Designing an antibody Fv against a Chitinimonas arctica fimbrial protein

The target, a fimbrial protein from Chitinimonas arctica: MPTFGKTCIAQADTWVPLYTAGAGKAPTFNLNMVNCSAGVVTVGFAIGTAGVTNGDRLEFNTPLDPAGQISNVLERTGIQMSAGESIYVRASAANVVDARAYGYED

The starting antibody Fv: VH: QVQLVQSGAEVKKPGASVKVSCKAFGYTFTDYYIHWVRQAPGQGLEWVGWIDPDVDEARYAQKFQGRVTMTRDTSISTAYMELSRLRSDDTAVYYCARSNPNLDGIAFDYWGQGTMVTVSS VL: DIQMTQSPSSVSASVGDRVTIACQASQSISNFLNWYQQRPGKAPQLLIYKASNLKSGVPSRFSGSGSGTDFTLTINSLQPEDFATYYCQQAQDSPRTFGGGTKLEIK

Predicted structure:
């Protein structure tokens, strides 16, 4: 499955856009987030239009263990989105969480 | 017109608590974080913490952890900061300010007028 | 925490002068740097966000530049209302930290 977007989340506590579905597209994707730091970091993920509002959140403040521990990864699969929607990701610390969305887009 | 209006000046004794309010006008209160920043007389700006009024989540600077509580009442578009076990070095002007959780780089685009809190015996 | 160092701590200048204020972060903050102006007895006001973007209503004589660790605020052709204290602030990580301020005084 091709990558739709990837990032190391550069700004803490702010919803960061990862990918926007183009006109006429209906993507189905998987999301992977990994905590690369030595401390616990919370993460979030949402699908919205022009930012994140109520109802857009699919993950919010989910704790990820430090790198090398059992629960340091969030994986969600089979997520669908509509044209003009964007994937947003969030982390409680800058530059320590890698996020990737990959899948199929018509 | 975005505006943040704070409660009036307070004089407190050491060991007491203070609760400062910040009422929001001209925007959707739950769409923006509210930060609290203080400034001791003649000193610079010090971040105290922030609240996300949408989900009632707050985070505090380590220095204030255990002494500060940030809350809100969405029905009256008002954020609160309560600081307990006051000391003389808590004497400062306390500001509220908003930031947009959905925009990179815009931190505190509108500020309240400030609330002077004086702690003296 | 990300430490922000401003220089100079104060500067004297005349109306019409060009002034440059520096801000240095203890680690890279990309372009997540804001500038605030505080007039005496008033709340701070946002001047520049994301290193170089002027907030709506801010005069074009103000400009910001830099990325990574080194940032600059420049005021071209100082006006009487520009005599104030200026603060930089990093917006990359928590806690949001401020520089120590630069007081701009009339000569």
């Amino acid at each position: 499955m091709p990558t739709f977007g990837k990032t190391c989340i550069a700004q803490a506590d702010t919803w960061v856009p990862l990918y926007t579905a183009g006109a006429g597209k209906a993507p189905t994707f998987n999301l992977n987030m990994v905590n690369c730091s030595a401390g616990v970091v919370t993460v979030g993920f949402a699908i919205g239009t022009a930012g994140v509002t109520n109802g857009d959140r699919l993950e919010f403040n989910t704790p990820l263990d430090p790198a090398g521990q059992i629960s340091n990864v969030l994986e969600r699969t089979g997520i669908q989105m509509s044209a003009g929607e964007s994937i947003y990701v969030r982390a409680s610390a800058a530059n320590v969480v890698d996020a990737r969305a990959y899948g199929y887009e018509d | 017109q975005v505006q943040l209006v704070q409660s009036g000046a307070e004089v407190k004794k050491p060991g007491a608590s203070v609760k400062v309010s910040c009422k929001a006008f001209g925007y959707t209160f739950t769409d923006y974080y509210i930060h609290w920043v203080r400034q001791a007389p003649g000193q610079g700006l010090e971040w105290v913490g922030w609240i996300d009024p949408d989900v009632d989540e707050a985070r505090y600077a380590q220095k204030f952890q255990g002494r500060v509580t940030m809350t809100r009442d969405t029905s009256i578009s008002t954020a609160y900061m309560e600081l307990s076990r006051l000391r003389s070095d808590d004497t400062a002007v306390y500001y509220c300010a908003r930031s947009n959780p959905n925009l990179d780089g815009i931190a505190f685009d509108y500020w309240g007028q400030g609330t002077m809190v004086t702690v003296s015996s | 925490d990300i430490q922000m160092t401003q220089s100079p701590s104060s500067v004297s200048a005349s109306v019409g002068d060009r002034v440059t204020i520096a801000c240095q972060a203890s680690q890279s903050i990309s372009n997540f740097l804001n500038w605030y102006q505080q007039r005496p007895g008033k709340a701070p006001q946002l001047l520049i966000y994301k290193a170089s973007n002027l907030k709506s209503g801010v005069p074009s004589r103000f400009s910001g530049s830099g990325s990574g660790t080194d940032f600059t605020l420049t005021i071209n052709s100082l006006q009487p209302e520009d005599f104030a204290t200026y603060y930089c602030q990093q917006a990359q990580d928590s806690p949001r930290t401020f520089g120590g301020g630069t007081k701009l005084e009339i000569k």

The site consists mostly of target loops, A10 to W15, G51 to R57 and S92 to N95, together with strand residues V16, F60, N61 and R90. Target residues carry no prefix, while H: and L: mark the antibody's heavy and light chains, each numbered sequentially. All structures and binding effects come from a computational model, not from experiments. Each variant is built on and compared with the parent sequence, the best design so far.

1. H:D54 forms a salt bridge with R57 and a hydrogen bond with N54, while L:D93 rests against A94 and bonds to its backbone. What do H:D54K and L:D93M do? Prediction: binding is much weaker. The model cannot place this variant reliably, so its contacts are unknown. Repulsion between the lysine and R57 may contribute.

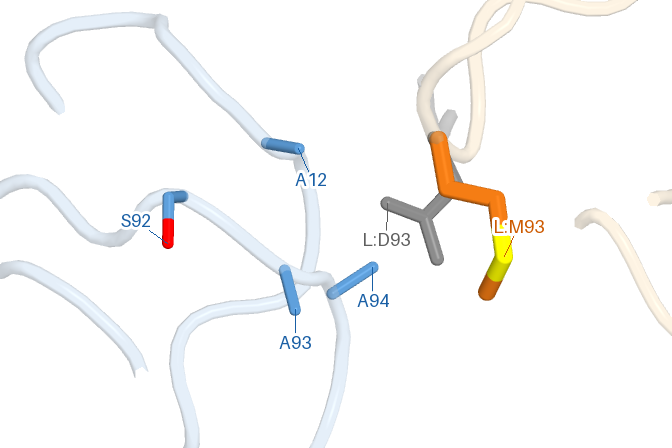
L:D93M near A12 and S92 to A94, laid onto the parent's pose, with the old side chain gray, the new one orange and target residues blue. In every panel, a dashed line is a polar contact in that particular model; a bond that most other predictions lack is treated as absent in the text.

2. H:D104 in CDR-H3 only grazes Q11. What if H:D104G accompanies L:D93Y, which puts a ring beside A94? Prediction: affinity decreases sharply, again without a trustworthy pose. Losing the aspartate at L:93 is a plausible common cause, though neither variant isolates it.

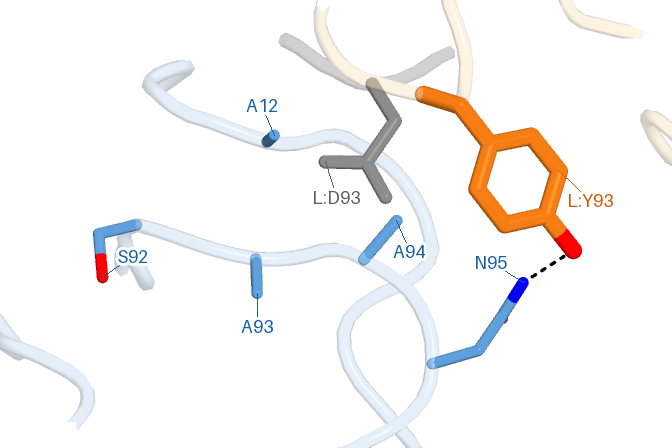
L:D93Y beside A12 and S92 to N95.

3. H:I106 has no lasting target contact, and L:A91 bonds to Q11 through its backbone. How do H:I106N and L:A91N fare? Prediction: binding is stronger, and both changes enter the parent sequence. H:N106 hydrogen-bonds to T14 and the D13 backbone, L:N91 keeps the Q11 bond, and L:R96 gains a salt bridge with D13. An amide may suit this polar loop better than isoleucine does.

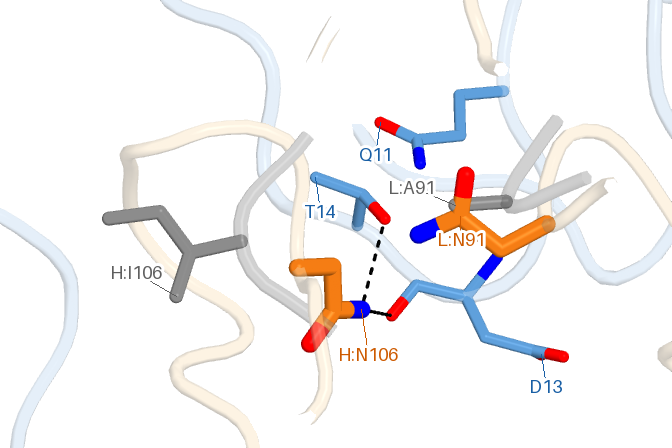
H:I106N and L:A91N with Q11, D13 and T14.

4. H:Y33 lies against D13 and bonds to its backbone. L:Q92 bonds to the A10 and A12 backbones and touches A94. What follows from H:Y33W and L:Q92L? Prediction: affinity decreases. Tryptophan still touches D13 but loses the bond, and leucine loses the A10 bond, suggesting that packing alone does not replace these polar contacts.

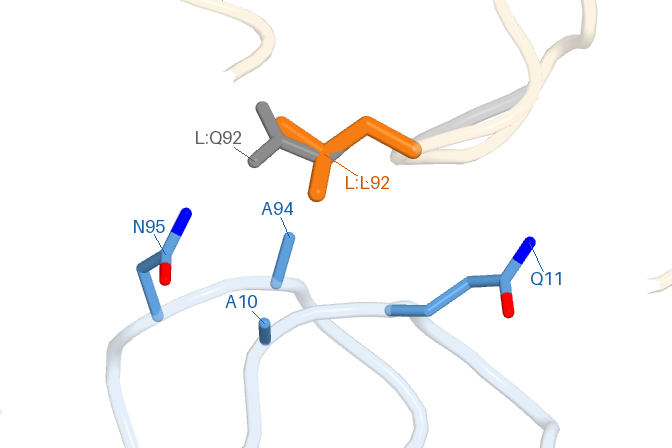
L:Q92L among A10, Q11, A94 and N95.

5. H:N106 bonds to D13 and T14, and L:N91 to Q11. What happens when H:N106G and L:N91A trim both side chains? Prediction: binding is about the same, and the parent sequence stays. Alanine keeps the backbone bond to Q11, while glycine loses both of its predecessor's bonds. These may be dispensable, or offset by new contacts such as H:L103 against P17.

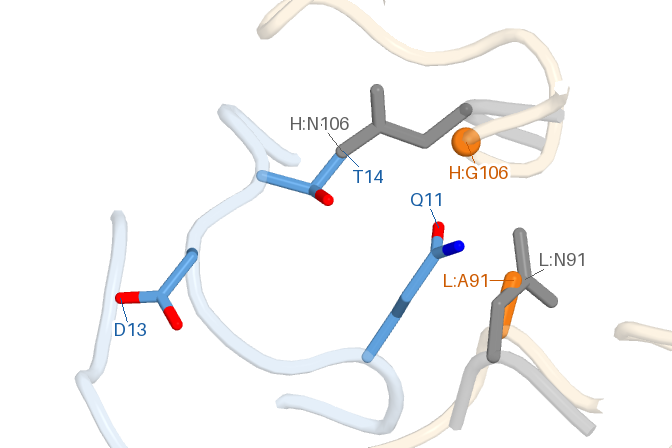
H:N106G and L:N91A near Q11, D13 and T14.

6. H:R59 pairs with D13 and bonds to T42 and N61, but sits near the positive R90. L:D93 touches A93 and A94. How do H:R59T and L:D93E affect binding? Prediction: it is weaker. Threonine makes no lasting contact, and glutamate loses the A94 backbone bond. The lost bonds probably outweigh any relief of repulsion.

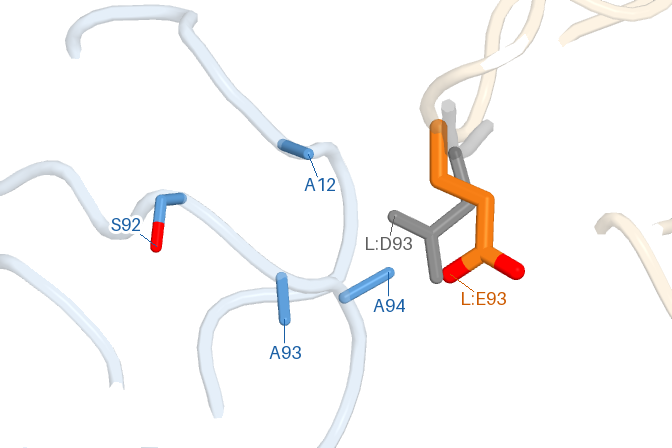
L:D93E beside A12 and S92 to A94.

7. H:E57 bonds to N61 and forms a salt bridge with R90, while H:Y33 holds D13. What comes of H:Y33N with H:E57I? Prediction: affinity is essentially unchanged, and neither change is kept. Asparagine hardly reaches D13, isoleucine leans on N61, and H:R59 no longer crowds R90. The packing and reduced repulsion may balance the missing bonds.

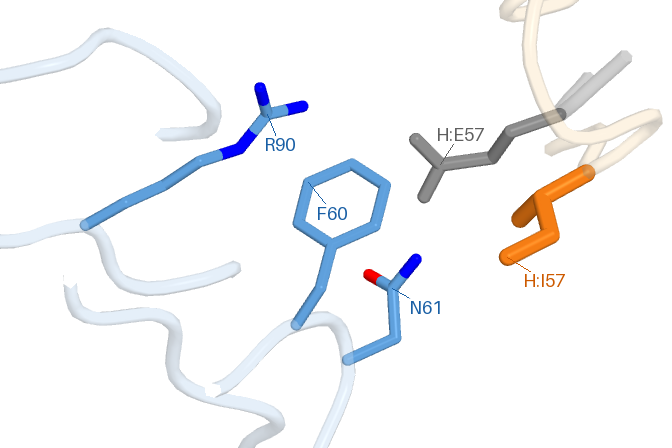
H:E57I with F60, N61 and R90.

8. H:V55 sits against F60, and H:N106 bonds to D13 and T14. What is the effect of H:V55D and H:N106P? Prediction: binding is weaker. Proline loses both bonds, and the salt bridge from L:R96 to D13 disappears. Aspartate still meets F60, but a charge against that nonpolar ring is likely costly.

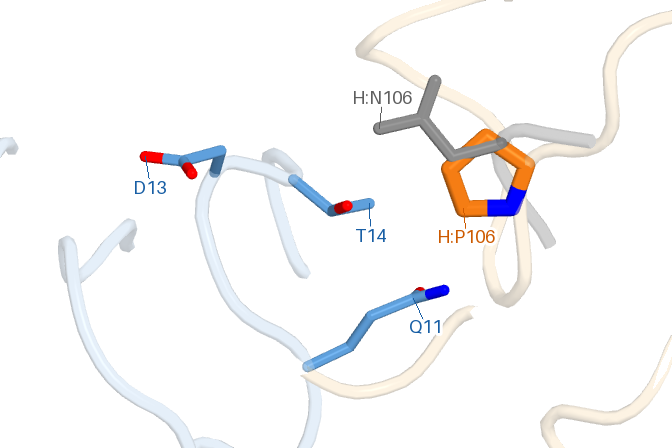
H:N106P near Q11, D13 and T14.

9. H:P101 bonds backbone to backbone with W15, and L:F32 covers A10 and Q11. Where do H:P101T and L:F32H lead? Prediction: to a large decrease in affinity. The W15 bond survives and histidine bonds to Q11, but the packing on A10 and the H:G105 bond to Q11 go. These shifts hardly explain so large a drop; proline's rigidity may help shape CDR-H3.

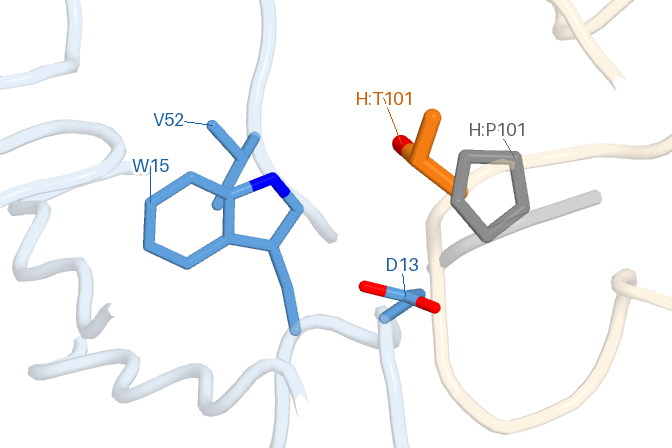
H:P101T with D13, W15 and V52.

10. H:G105 bonds to Q11 through its backbone, and H:Y33 engages D13. What about H:Y33Q with H:G105S? Prediction: binding is weaker. Both new residues merely brush the target, and L:R96 loses its hold on A12 and D13. Glycine may permit a backbone shape that serine disfavors, though the missing ring could also matter.

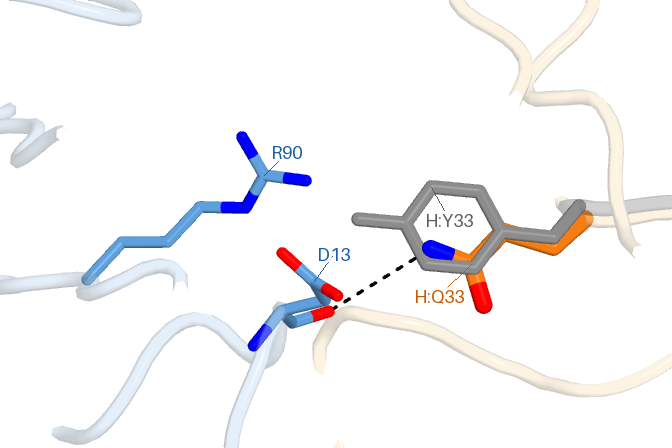
H:Y33Q near D13 and R90.

11. H:Y33 touches the acidic D13, and L:Q92 reaches A10, A12 and A94. How does the target respond to H:Y33R and L:Q92V? Prediction: affinity decreases. Arginine preserves the D13 contacts but brings a positive charge near R90, while valine keeps only the A12 backbone bond. Either repulsion or shorter reach could be responsible.

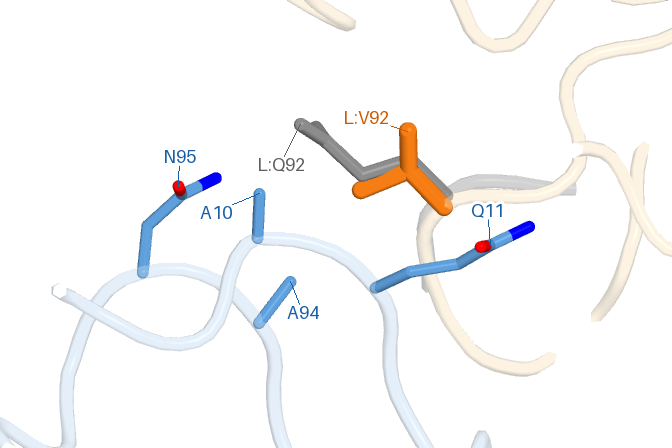
L:Q92V among A10, Q11, A94 and N95.

12. In CDR-L3, L:N91 and L:Q92 together bond to A10, Q11 and A12. What do the more hydrophobic L:N91L and L:Q92W bring? Prediction: far weaker binding. Tryptophan lies against A10, A94 and N95 but loses the A10 bond, and H:N106 loses its bonds to D13 and T14. The added bulk may disturb how this target loop sits between the two chains.

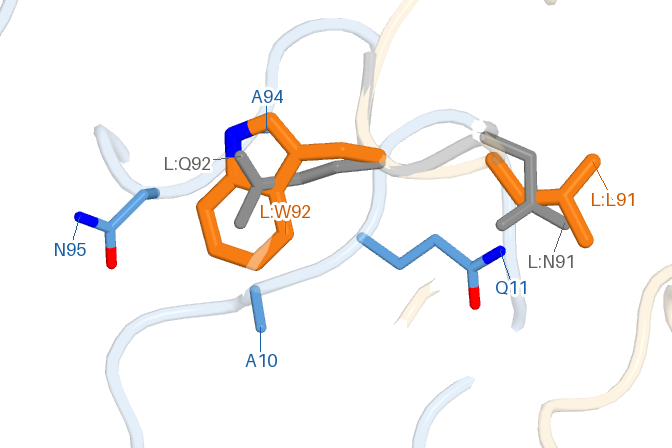
L:Q92W and L:N91L with A10, Q11, A94 and N95.

13. H:N106 bonds to D13 and T14, whereas L:P95 has no regular target contact. What results from the reversion H:N106I plus L:P95S? Prediction: affinity decreases. Isoleucine presses against Q11 and T14 without bonding, serine stays clear of the target, and H:G105 and L:D93 each lose a hydrogen bond. As in variant 3, isoleucine seems ill suited here, although losing proline may also loosen CDR-L3.

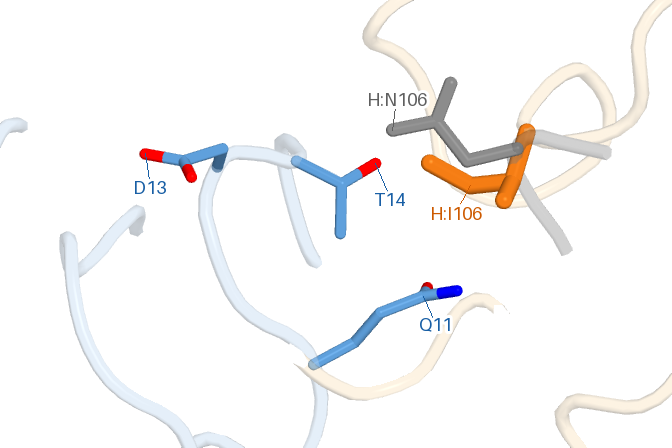
H:N106I beside Q11, D13 and T14.

14. In CDR-H2, H:D54 engages N54 and R57, while H:A58 makes no persistent contact. What do H:D54E and H:A58T do? Prediction: affinity increases, and both changes join the parent sequence. Glutamate keeps the R57 salt bridge, fits against T53 and N54, and bonds to T53 and the N54 backbone. Its extra methylene likely supplies useful reach, though threonine, still without a contact, could help indirectly.

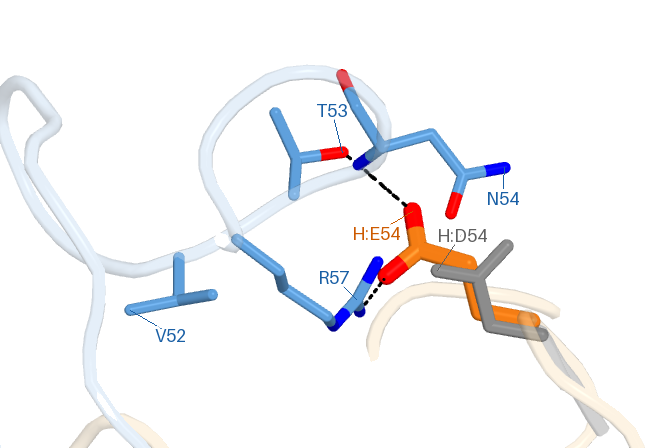
H:D54E with V52, T53, N54 and R57.

15. H:D104 skims Q11, and H:N106 now bonds only to T14. How do H:D104Q and H:N106S compare? Prediction: binding is stronger, and this becomes the parent sequence. Glutamine lightly touches Q11, T14 and V16, serine just reaches Q11, and L:R96 loses its D13 salt bridge. The contacts do not explain the gain; removing a negative charge near the loop bearing D13 is one possibility.

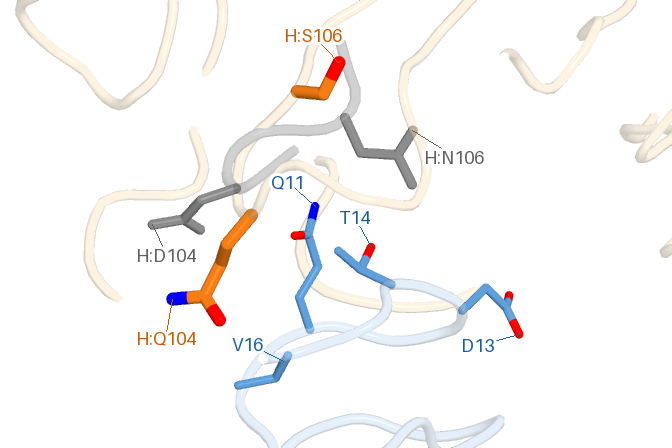
H:N106S and H:D104Q near Q11, D13, T14 and V16.

16. H:R59 forms a salt bridge with D13, and H:L103 grazes Q11 and T14. What happens with H:R59G and H:L103Y? Prediction: affinity decreases. Glycine loses the bridge, and tyrosine adds no firm contact. Together with variant 6, this suggests that the arginine is worth keeping.

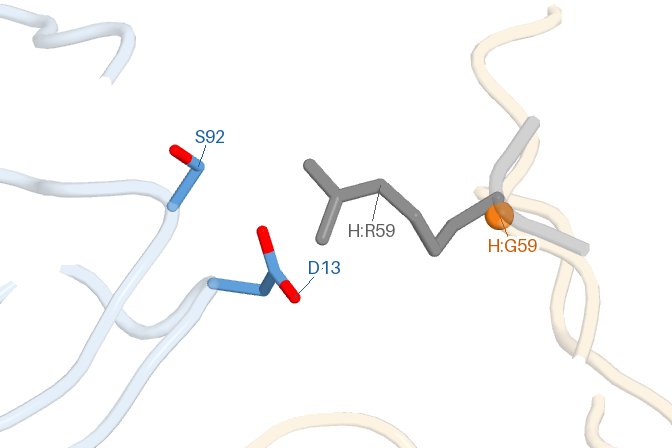
H:R59G near D13 and S92.

17. H:E54 spans T53, N54 and R57, while H:Q104 brushes Q11, T14 and V16. What do H:E54S and the reversion H:Q104D yield? Prediction: weaker binding. Serine offers only a hydrogen bond to R57, and aspartate no longer reaches V16. Lost charge and reach at H:54 are a likely cause, but the reversion may share the cost.

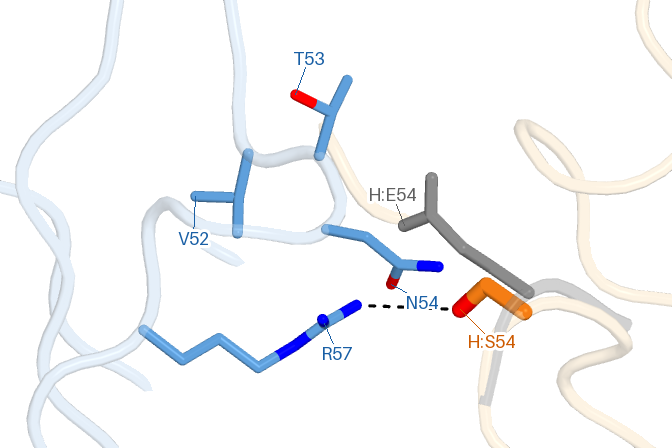
H:E54S with V52, T53, N54 and R57.

18. H:F108 has no stable target contact, and L:N91 uses its backbone to bond to Q11. What follows from H:F108M and L:N91A? Prediction: affinity decreases. Methionine stays off the target and alanine keeps the bond, but H:E57 comes near the similarly charged D13. Since L:N91A is tolerated in variant 5, the phenylalanine may support the antibody's loops, though no variant tests it alone.

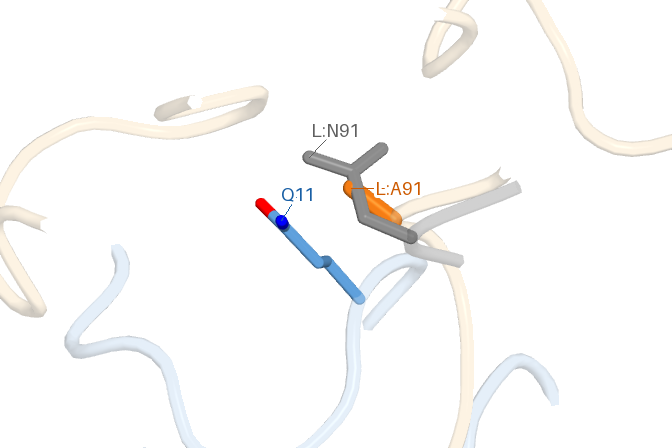
L:N91A beside Q11.

The best design is variant 15, whose predicted binding is much stronger than that of the start, with a confidently modelled interface. It carries H:D54E, H:A58T, H:D104Q, H:I106S and L:A91N.

Its sequence: VH: QVQLVQSGAEVKKPGASVKVSCKAFGYTFTDYYIHWVRQAPGQGLEWVGWIDPEVDETRYAQKFQGRVTMTRDTSISTAYMELSRLRSDDTAVYYCARSNPNLQGSAFDYWGQGTMVTVSS VL: DIQMTQSPSSVSASVGDRVTIACQASQSISNFLNWYQQRPGKAPQLLIYKASNLKSGVPSRFSGSGSGTDFTLTINSLQPEDFATYYCQQNQDSPRTFGGGTKLEIK

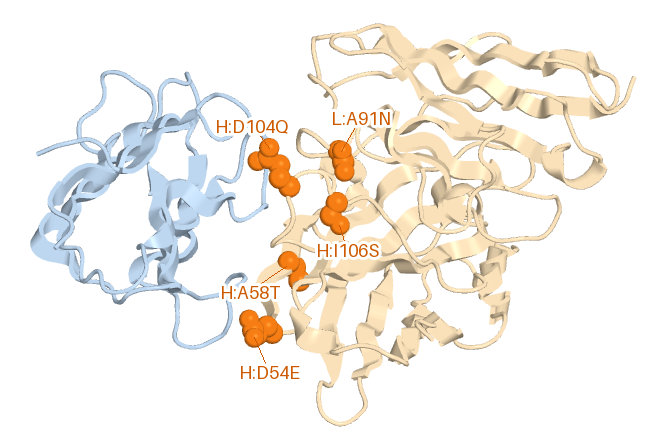
The final complex, with the target pale blue, the antibody pale orange and side chains that differ from the start as orange spheres.

Because the changes come in pairs, the preferences at single positions are inferences. The predictions favor a binder that holds the A10 to W15 loop with hydrogen bonds, many involving backbone atoms. H:P101, H:G105, L:N91, L:Q92 and L:R96 supply these, with the rings of H:Y33, H:W50 and L:F32 alongside. They also favor matched charges, with a long acidic side chain at H:54 for R57 and arginine at H:59 for D13. Valine at H:55 suits F60, a short aspartate at L:93 suits the A94 backbone, and neutral glutamine at H:104 works well with a small polar residue at H:106. H:Y33 and H:E57 can be exchanged together in one combination, but without predicted gain.

The predictions argue against positive charge facing R57 or added near R90, charge against F60, hydrophobic replacements at L:92, L:93 or H:106, and removing residues that probably shape the loops, such as H:P101, H:G105 and H:F108.